# Changing a minibinder against a START-like domain protein

The target is a START-like domain-containing protein from Bacteroidota.

Target sequence: MAAKKQQYQLEFVLSYSSFSALWDMISTPEGLEAWFADKAERTENNAIRFEWGGQQQTANIKNIKTNEYARFHWEDTPEKYFFEFRLAKNELTGELTLIITDFAFPDDMDDEKQLWESCVSNLCRVLGM

Starting binder: GEVVLFKTFRLADGREAVRVIPRFYRLEVEEEPESPELIPYRAVFRFYDADGNLIKTGEKVVRLSKPTPRSLVFIAEQLAQ

Here is the predicted structure of the unmutated complex.
Amino acid sequence: MAAKKQQYQLEFVLSYSSFSALWDMISTPEGLEAWFADKAERTENNAIRFEWGGQQQTANIKNIKTNEYARFHWEDTPEKYFFEFRLAKNELTGELTLIITDFAFPDDMDDEKQLWESCVSNLCRVLGM
Amino acid sequence: GEVVLFKTFRLADGREAVRVIPRFYRLEVEEEPESPELIPYRAVFRFYDADGNLIKTGEKVVRLSKPTPRSLVFIAEQLAQ
């Protein structure tokens, strides 16, 4: 019997006012290369080849809905799993929220959340927050 | 195949490693995991400086849910602190 990952979300309220700049950071290889991975390059097969520590990891682009969300699938995982970046704007404060959806085994959940928190900390640093 | 992480990792004492090599050793457990993705491993990370000297060793229990470059670099960053 194969173990199943569980879906989870994290929300990050960002003290940053440029929606378009943040959208580029989460939806393009050039943007993702600044905070998410050491390197990121678009491939011929509608995927992004990422690199960490000189080792590659490729994600298929499942869907990008401009100014809403970007959804990816790690190439070597079951098709039902994905990770997703979604941007939302708070109407009252004007603050932007980055919503991350991912899948993890329950026992890995805390470590995976810490990894995302570390990644978003990099994003904030790059944006001057 | 052997995985080698080529990246600068700053240690707590200020020294820098430029290569980190993880090795995985399967842990014996009292109950068999439900699936291969849940098998625990002791991952031992060896940190080498630019001259090739081993300057730090750290370890973490991980599951073989396909350790990825992203996760390995993150673990190495945690262990470097």

All structures and binding outcomes here are computed predictions rather than measurements.

## K7->N and K60->H

Problem. Binder K7, in a loop, forms a salt bridge with target D38; K60, on a strand, forms one with target D111. True or false: K7->N with K60->H weakens binding.

Solution. True, predicted binding becomes much weaker. N7 hydrogen-bonds to D38, H60 only grazes D111, and binder S65 leaves target F105. Losing positive charge opposite acidic residues is the likely cost, though neither change is tested alone.

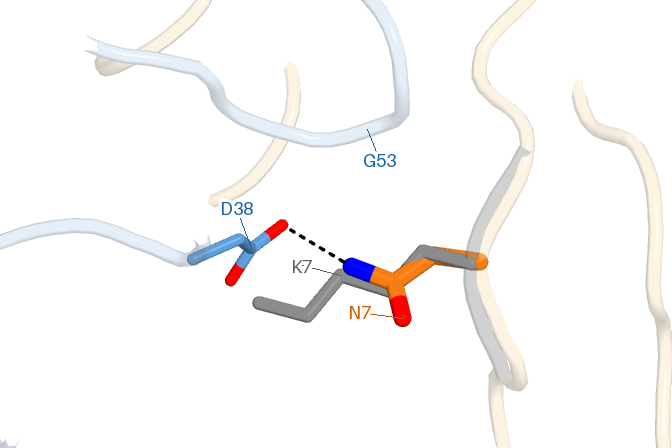
K7->N near target D38 and G53, with the old side chain gray, the new one orange and target residues blue. Throughout, dashed lines are the polar contacts of just the one model drawn; only those that persist from model to model count as bonds in the text.

## F6->R and G58->A

Problem. Binder loop residue F6 makes a backbone-to-backbone hydrogen bond with target G53; strand residue G58 has no lasting target contact. Evaluate the effect of F6->R with G58->A on affinity.

Solution. Predicted affinity increases, and this mutant becomes the parent, the design on which further changes build. R6 keeps the backbone bond and A58 stays off the target, so contacts do not explain the gain. Alanine may steady the strand better than flexible glycine.

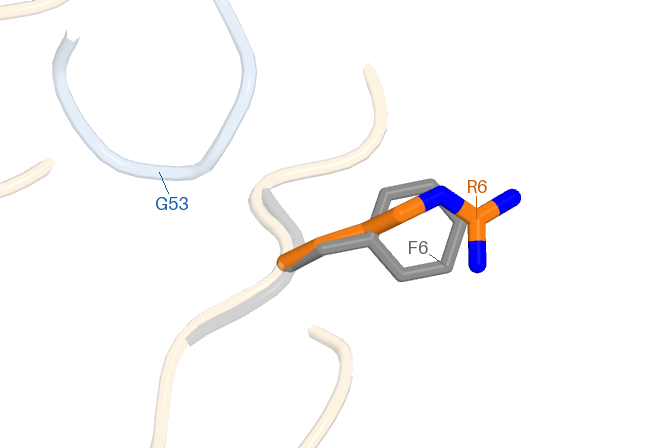
F6->R beside target G53.

## V4->T, P67->F and F74->H

Problem. In the binder's loops, the V4 backbone hydrogen-bonds to target Q55, while P67 has no stable contact. Helix residue F74 lies against target Q114, L115 and S118. Does binding survive V4->T, P67->F and F74->H intact?

Solution. Yes, and it is predicted to improve, making this the new parent. T4 keeps the bond, F67 gains no stable contact, and H74 retains only L115. Binder L38 leaves target A3, but binder R63 gains a salt bridge to target D108 and a hydrogen bond to the D107 backbone, while binder S65 hydrogen-bonds to D108. These polar links may explain the gain, which cannot be assigned to one change.

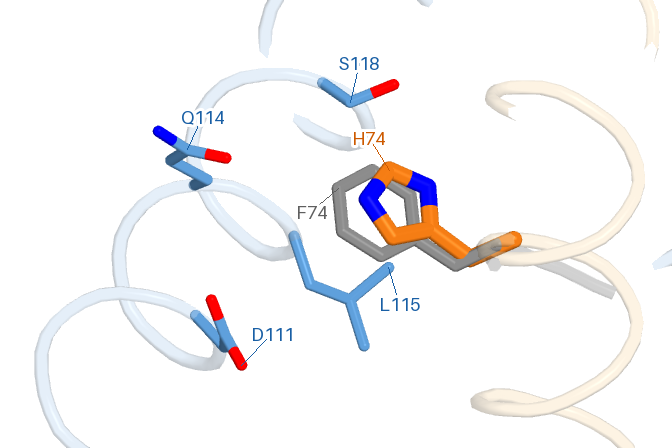
F74->H with target D111, Q114, L115 and S118.

## E34->D and P69->S

Problem. Binder loop residue E34 skims target M1, A2 and A3. P69, early in the binder's helix, rests on target W52, Q55 and Q57. Is binding impaired by E34->D with P69->S?

Solution. Yes, the prediction is severely impaired. D34 remains marginal. S69 still touches W52 and Q55, and adds hydrogen bonds involving Q55, Q56 and Q57. These may be poor compensation for proline's rigid, nonpolar ring.

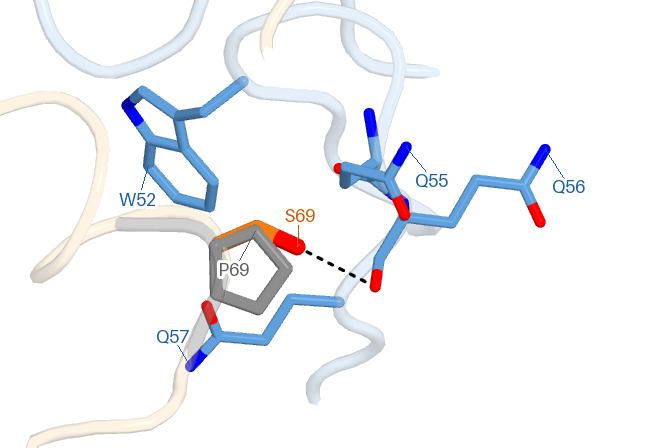
P69->S with target W52, Q55, Q56 and Q57.

## T4->L, L5->I and E37->Q

Problem. In the binder's loops, T4 bonds through its backbone to target Q55, L5 brushes target G53 and Q55, and E37 leans on target F105. Say what T4->L, L5->I and E37->Q do to the interaction.

Solution. Nothing notable; the modelled interaction holds and the parent stays. L4 keeps the bond, I5 brushes G53, and Q37 still meets F105. Binder V3 leaves Q55, while binder R63 gains a salt bridge to target D111. The retained contacts apparently need neither threonine's hydroxyl nor glutamate's charge.

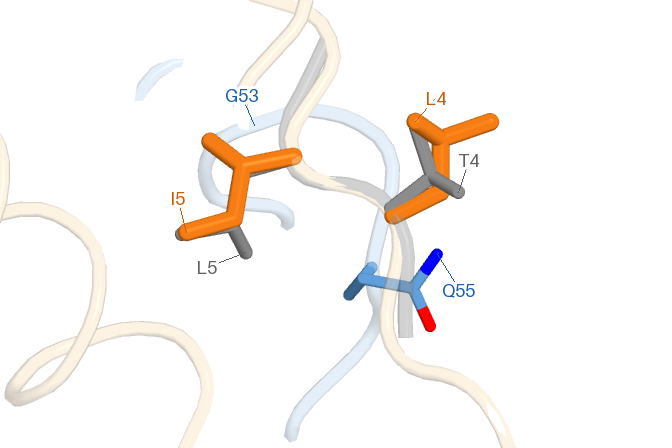
T4->L and L5->I near target G53 and Q55.

## R6->D, K7->Y and S65->R

Problem. Among binder loop residues, R6 shares a backbone bond with target G53, K7 pairs with target D38, and S65 touches target F105 and hydrogen-bonds to D108. True or false: R6->D, K7->Y and S65->R weaken binding.

Solution. True, computed binding falls sharply. D6 keeps the backbone bond, and Y7 touches D38 without a salt bridge. R65 stays on F105 and forms a salt bridge with D108, but binder R63 loses target D107 and binder L38 loses F105. Removing K7's charge again is one suspect; crowding by R65 is another.

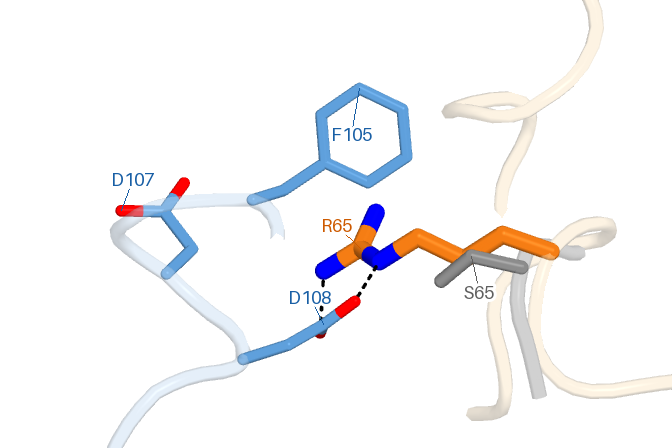
S65->R with target F105, D107 and D108.

## K66->L, V73->I and H74->L

Problem. Binder loop residue K66 forms salt bridges with target D111 and E112. On the binder's helix, V73 touches target W52 and H74 touches target L115. Evaluate the effect of K66->L, V73->I and H74->L on affinity.

Solution. There is no discernible effect on predicted affinity, so the parent remains. L66 rests on E112, I73 reaches W52 and G53, and L74 keeps L115, although binder R70 loses it. Binder K60 pairs with D111, perhaps offsetting the lost salt bridges.

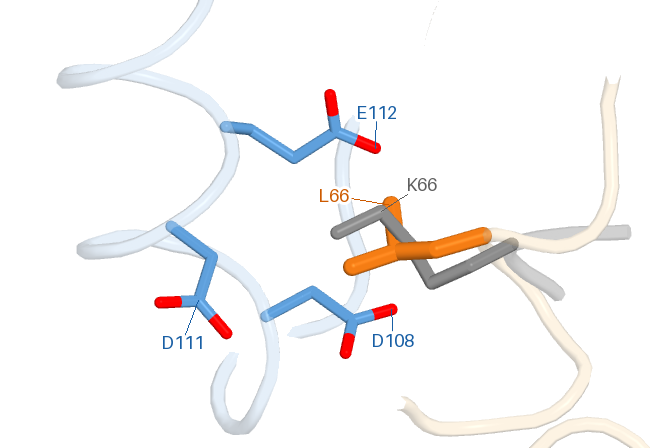
K66->L near target D108, D111 and E112.

## T4->V, R6->Q and S65->N

Problem. Binder T4 and R6 bond through their backbones to target Q55 and G53, and binder S65 meets target F105 and D108. Does binding survive T4->V, R6->Q and S65->N intact?

Solution. Yes, it is predicted to stay intact, with no new parent. Both backbone bonds persist, and N65 reproduces serine's contacts, although binder R63 loses target D107. A compact hydrogen-bond donor seems sufficient at 65.

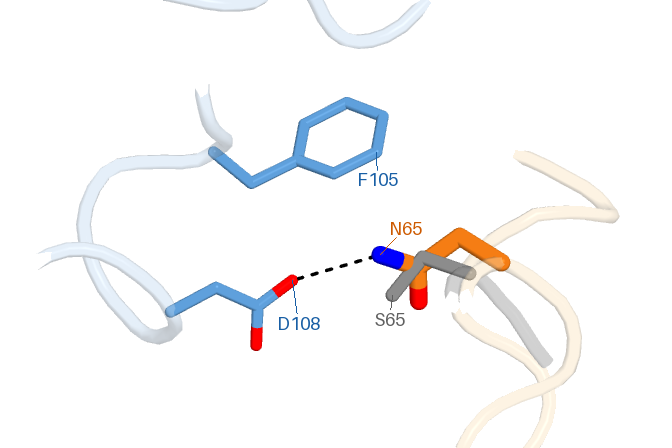
S65->N beside target F105 and D108.

## R6->D, P33->F and H74->F

Problem. Binder R6 has its backbone bond to target G53, loop residue P33 has no lasting contact, and H74 sits on target L115. Is binding impaired by R6->D, P33->F and H74->F?

Solution. No, modelled binding is preserved, and the parent is kept. D6 holds the bond, F33 stays clear, and F74 covers target Q114, L115 and S118. Histidine therefore seems unnecessary at 74, and D6 looks an unlikely cause of the earlier drop.

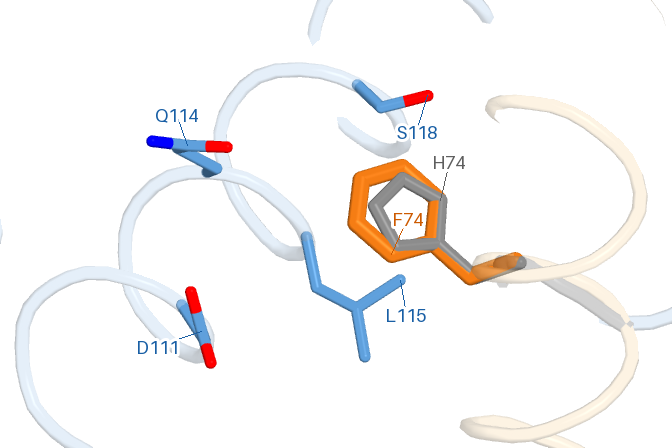
H74->F with target D111, Q114, L115 and S118.

## E37->D and K66->L

Problem. Binder E37 lies against target F105, and binder K66 pairs with target D111 and E112. Say what E37->D with K66->L does to the interaction.

Solution. The predicted interaction holds, leaving the parent in place. D37 keeps F105, L66 touches target D108 and D111, and binder R63 gains a salt bridge to D111. Once more, another basic residue may be covering for K66.

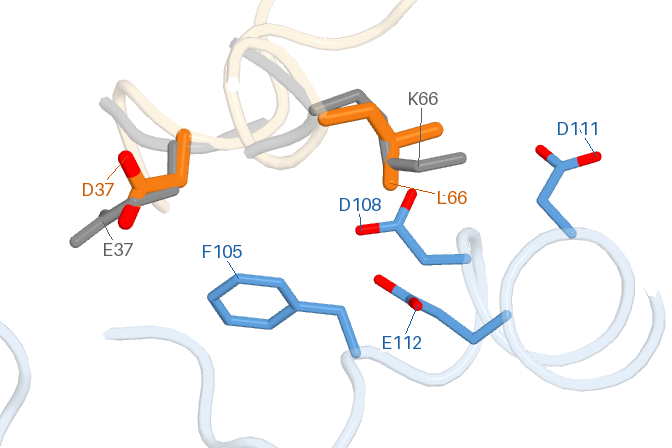
K66->L and E37->D with target F105, D108, D111 and E112.

## L5->M, E37->Q and R70->E

Problem. Binder L5 grazes target G53 and Q55, and E37 touches target F105. Binder helix residue R70 nestles among target F36, W52, L115 and W116, its backbone bonding to Q57. True or false: L5->M, E37->Q and R70->E weaken binding.

Solution. True, the predicted loss is large, and the mutant cannot be placed reliably enough to read its contacts. Q37 was tolerated earlier and L5 is peripheral, which points toward E70. Aromatic faces favor a cation such as arginine over a carboxylate.

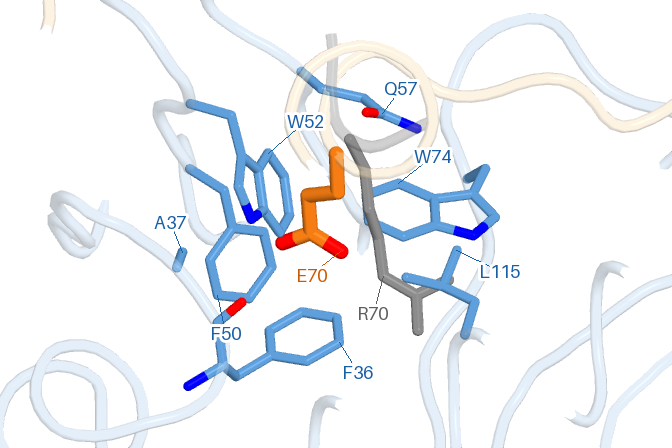
R70->E laid onto the parent's pose, near target F36, W52, W74 and L115.

## E34->F, R70->F and V73->D

Problem. Binder E34 skims target M1 to A3, R70 occupies the target's aromatic pocket, and V73 rests on target W52. Evaluate the effect of E34->F, R70->F and V73->D on affinity.

Solution. Predicted affinity decreases greatly. F34 touches M1, and F70 meets target F36, W52, W74 and W116. D73 stays on W52 but brings its negative charge close to target D38. Binder R63 and S65 lose their hydrogen bonds to target D107 and D108. Repulsion at 73 and the missing cation at 70 are both plausible causes.

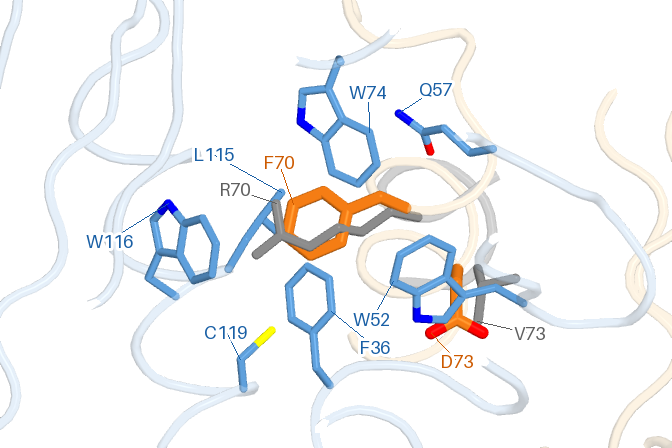
R70->F and V73->D with target residues including F36, W52, W74 and W116.

## K7->Y, E34->Y and R63->Y

Problem. Binder K7 pairs with target D38, and E34 skims the target's N-terminus. Binder strand residue R63 holds target D107 and forms a salt bridge with D108. Does binding survive K7->Y, E34->Y and R63->Y intact?

Solution. No, it is predicted to weaken. Y7 and Y63 touch D38 and D107, respectively, but both salt bridges are gone. Y34 reaches target A3 and F105 and hydrogen-bonds to D107, and binder E37 pairs with target K5. These additions apparently fail to repay the lost charges.

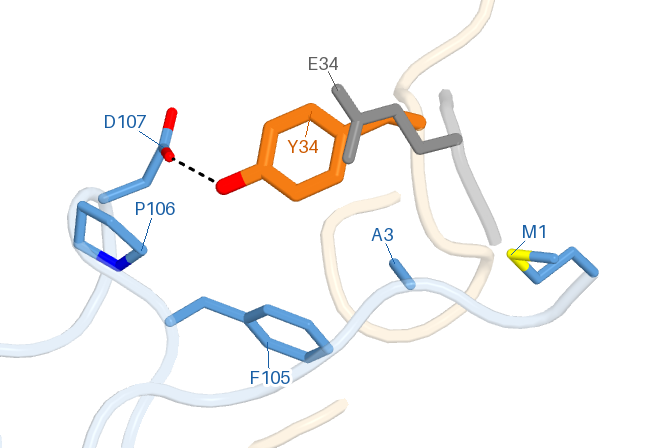
E34->Y near target M1, A3, F105, P106 and D107.

## E34->K and H74->M

Problem. Binder E34 makes only glancing contact with target M1 to A3, and H74 sits on target L115. Is binding impaired by E34->K with H74->M?

Solution. No, computed binding is preserved, and the parent stands. K34 brushes target A3 and D107. M74 spreads over target L115, S118 and C119, while binder R70 loses L115. Position 34 seems too peripheral for its charge to matter, and broader contact at 74 brings no evident benefit.

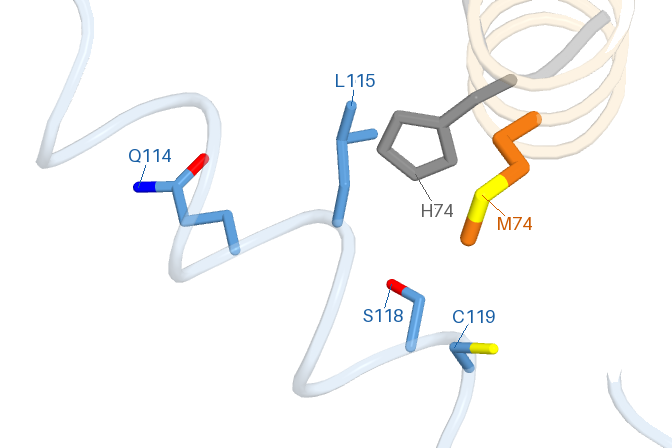
H74->M with target Q114, L115, S118 and C119.

## T4->V, R6->D and E34->D

Problem. The backbones of binder T4 and R6 bond to target Q55 and G53, and binder E34 grazes the target's N-terminus. Say what T4->V, R6->D and E34->D do to the interaction.

Solution. Nothing notable is predicted, so the parent is retained. Both bonds survive, D34 touches target A3, and binder V3 leaves Q55. Since D34 is tolerated here, P69->S probably caused their earlier joint loss.

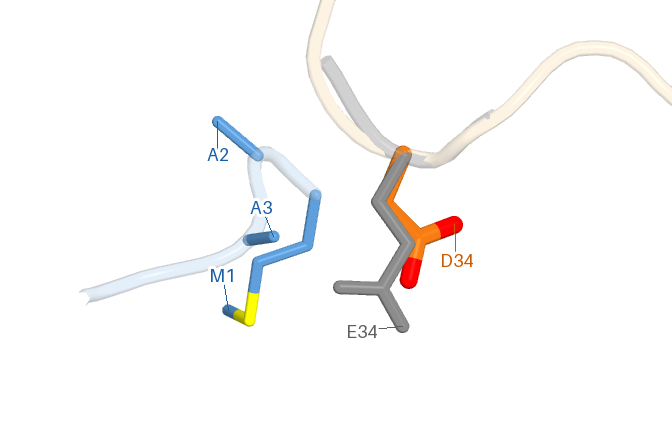
E34->D near target M1, A2 and A3.

## A58->G and K66->P

Problem. Binder strand residue A58 has no stable target contact, while K66 pairs with target D111 and E112. True or false: A58->G with K66->P weakens binding.

Solution. True, predicted binding becomes far weaker. Neither new residue holds the target, binder S65 leaves target F105, and binder R70 loses its backbone bond to target Q57. Leucine was tolerated at 66, so lost charge alone is an unlikely explanation. Proline may distort the loop, glycine may loosen the strand, or both.

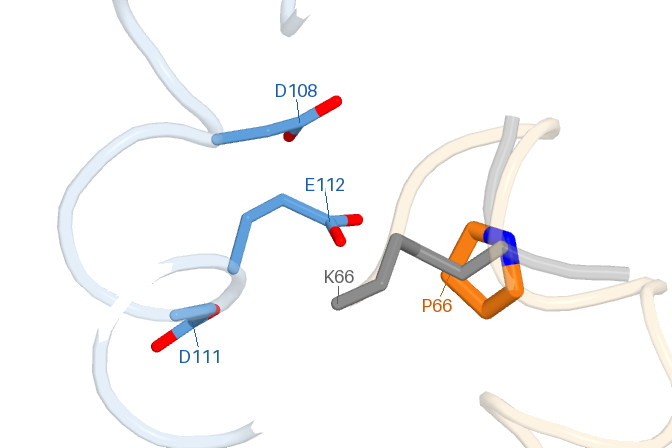
K66->P near target D108, D111 and E112.

## What this target wants

The best design carries V4->T, F6->R, G58->A, P67->F and F74->H. Its modelled interface is confident, and it is predicted to bind far better than the start.

Final binder: GEVTLRKTFRLADGREAVRVIPRFYRLEVEEEPESPELIPYRAVFRFYDADGNLIKTAEKVVRLSKFTPRSLVHIAEQLAQ

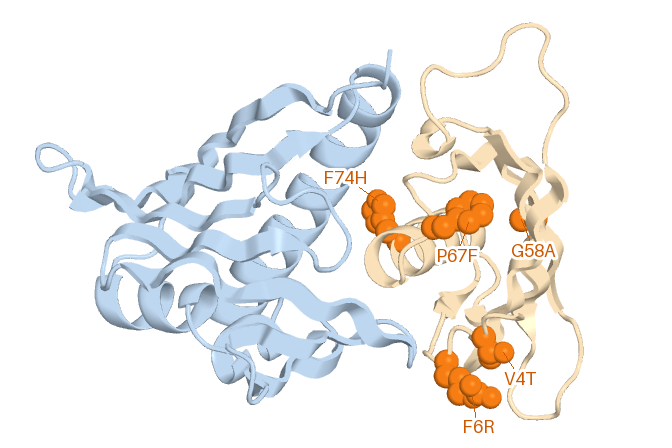
The final complex, with the target pale blue, the binder pale orange and changed side chains as orange spheres.

The predictions favor a binder helix with proline at 69 against target W52, Q55 and Q57, arginine at 70 among target F36, W52 and W116, and a nonpolar valine or isoleucine at 73. Around it, they favor positive charge at binder 7 for target D38 and at 63 for target D108, with serine or asparagine at 65.

Binder positions 4 and 6 bond through the backbone and accept varied side chains. Position 37 takes glutamate, aspartate or glutamine against target F105, 66 takes lysine or leucine, and 74 takes histidine, phenylalanine, leucine or methionine against target L115. Binder A58 and F67 are worth keeping despite lacking stable contacts, since their companion changes appear replaceable, though neither is tested alone.

The predictions argue against acids at binder 70 or 73, serine at 69, proline at 66, and removing the charge at 7. Each warning is an inference from mutants carrying several changes.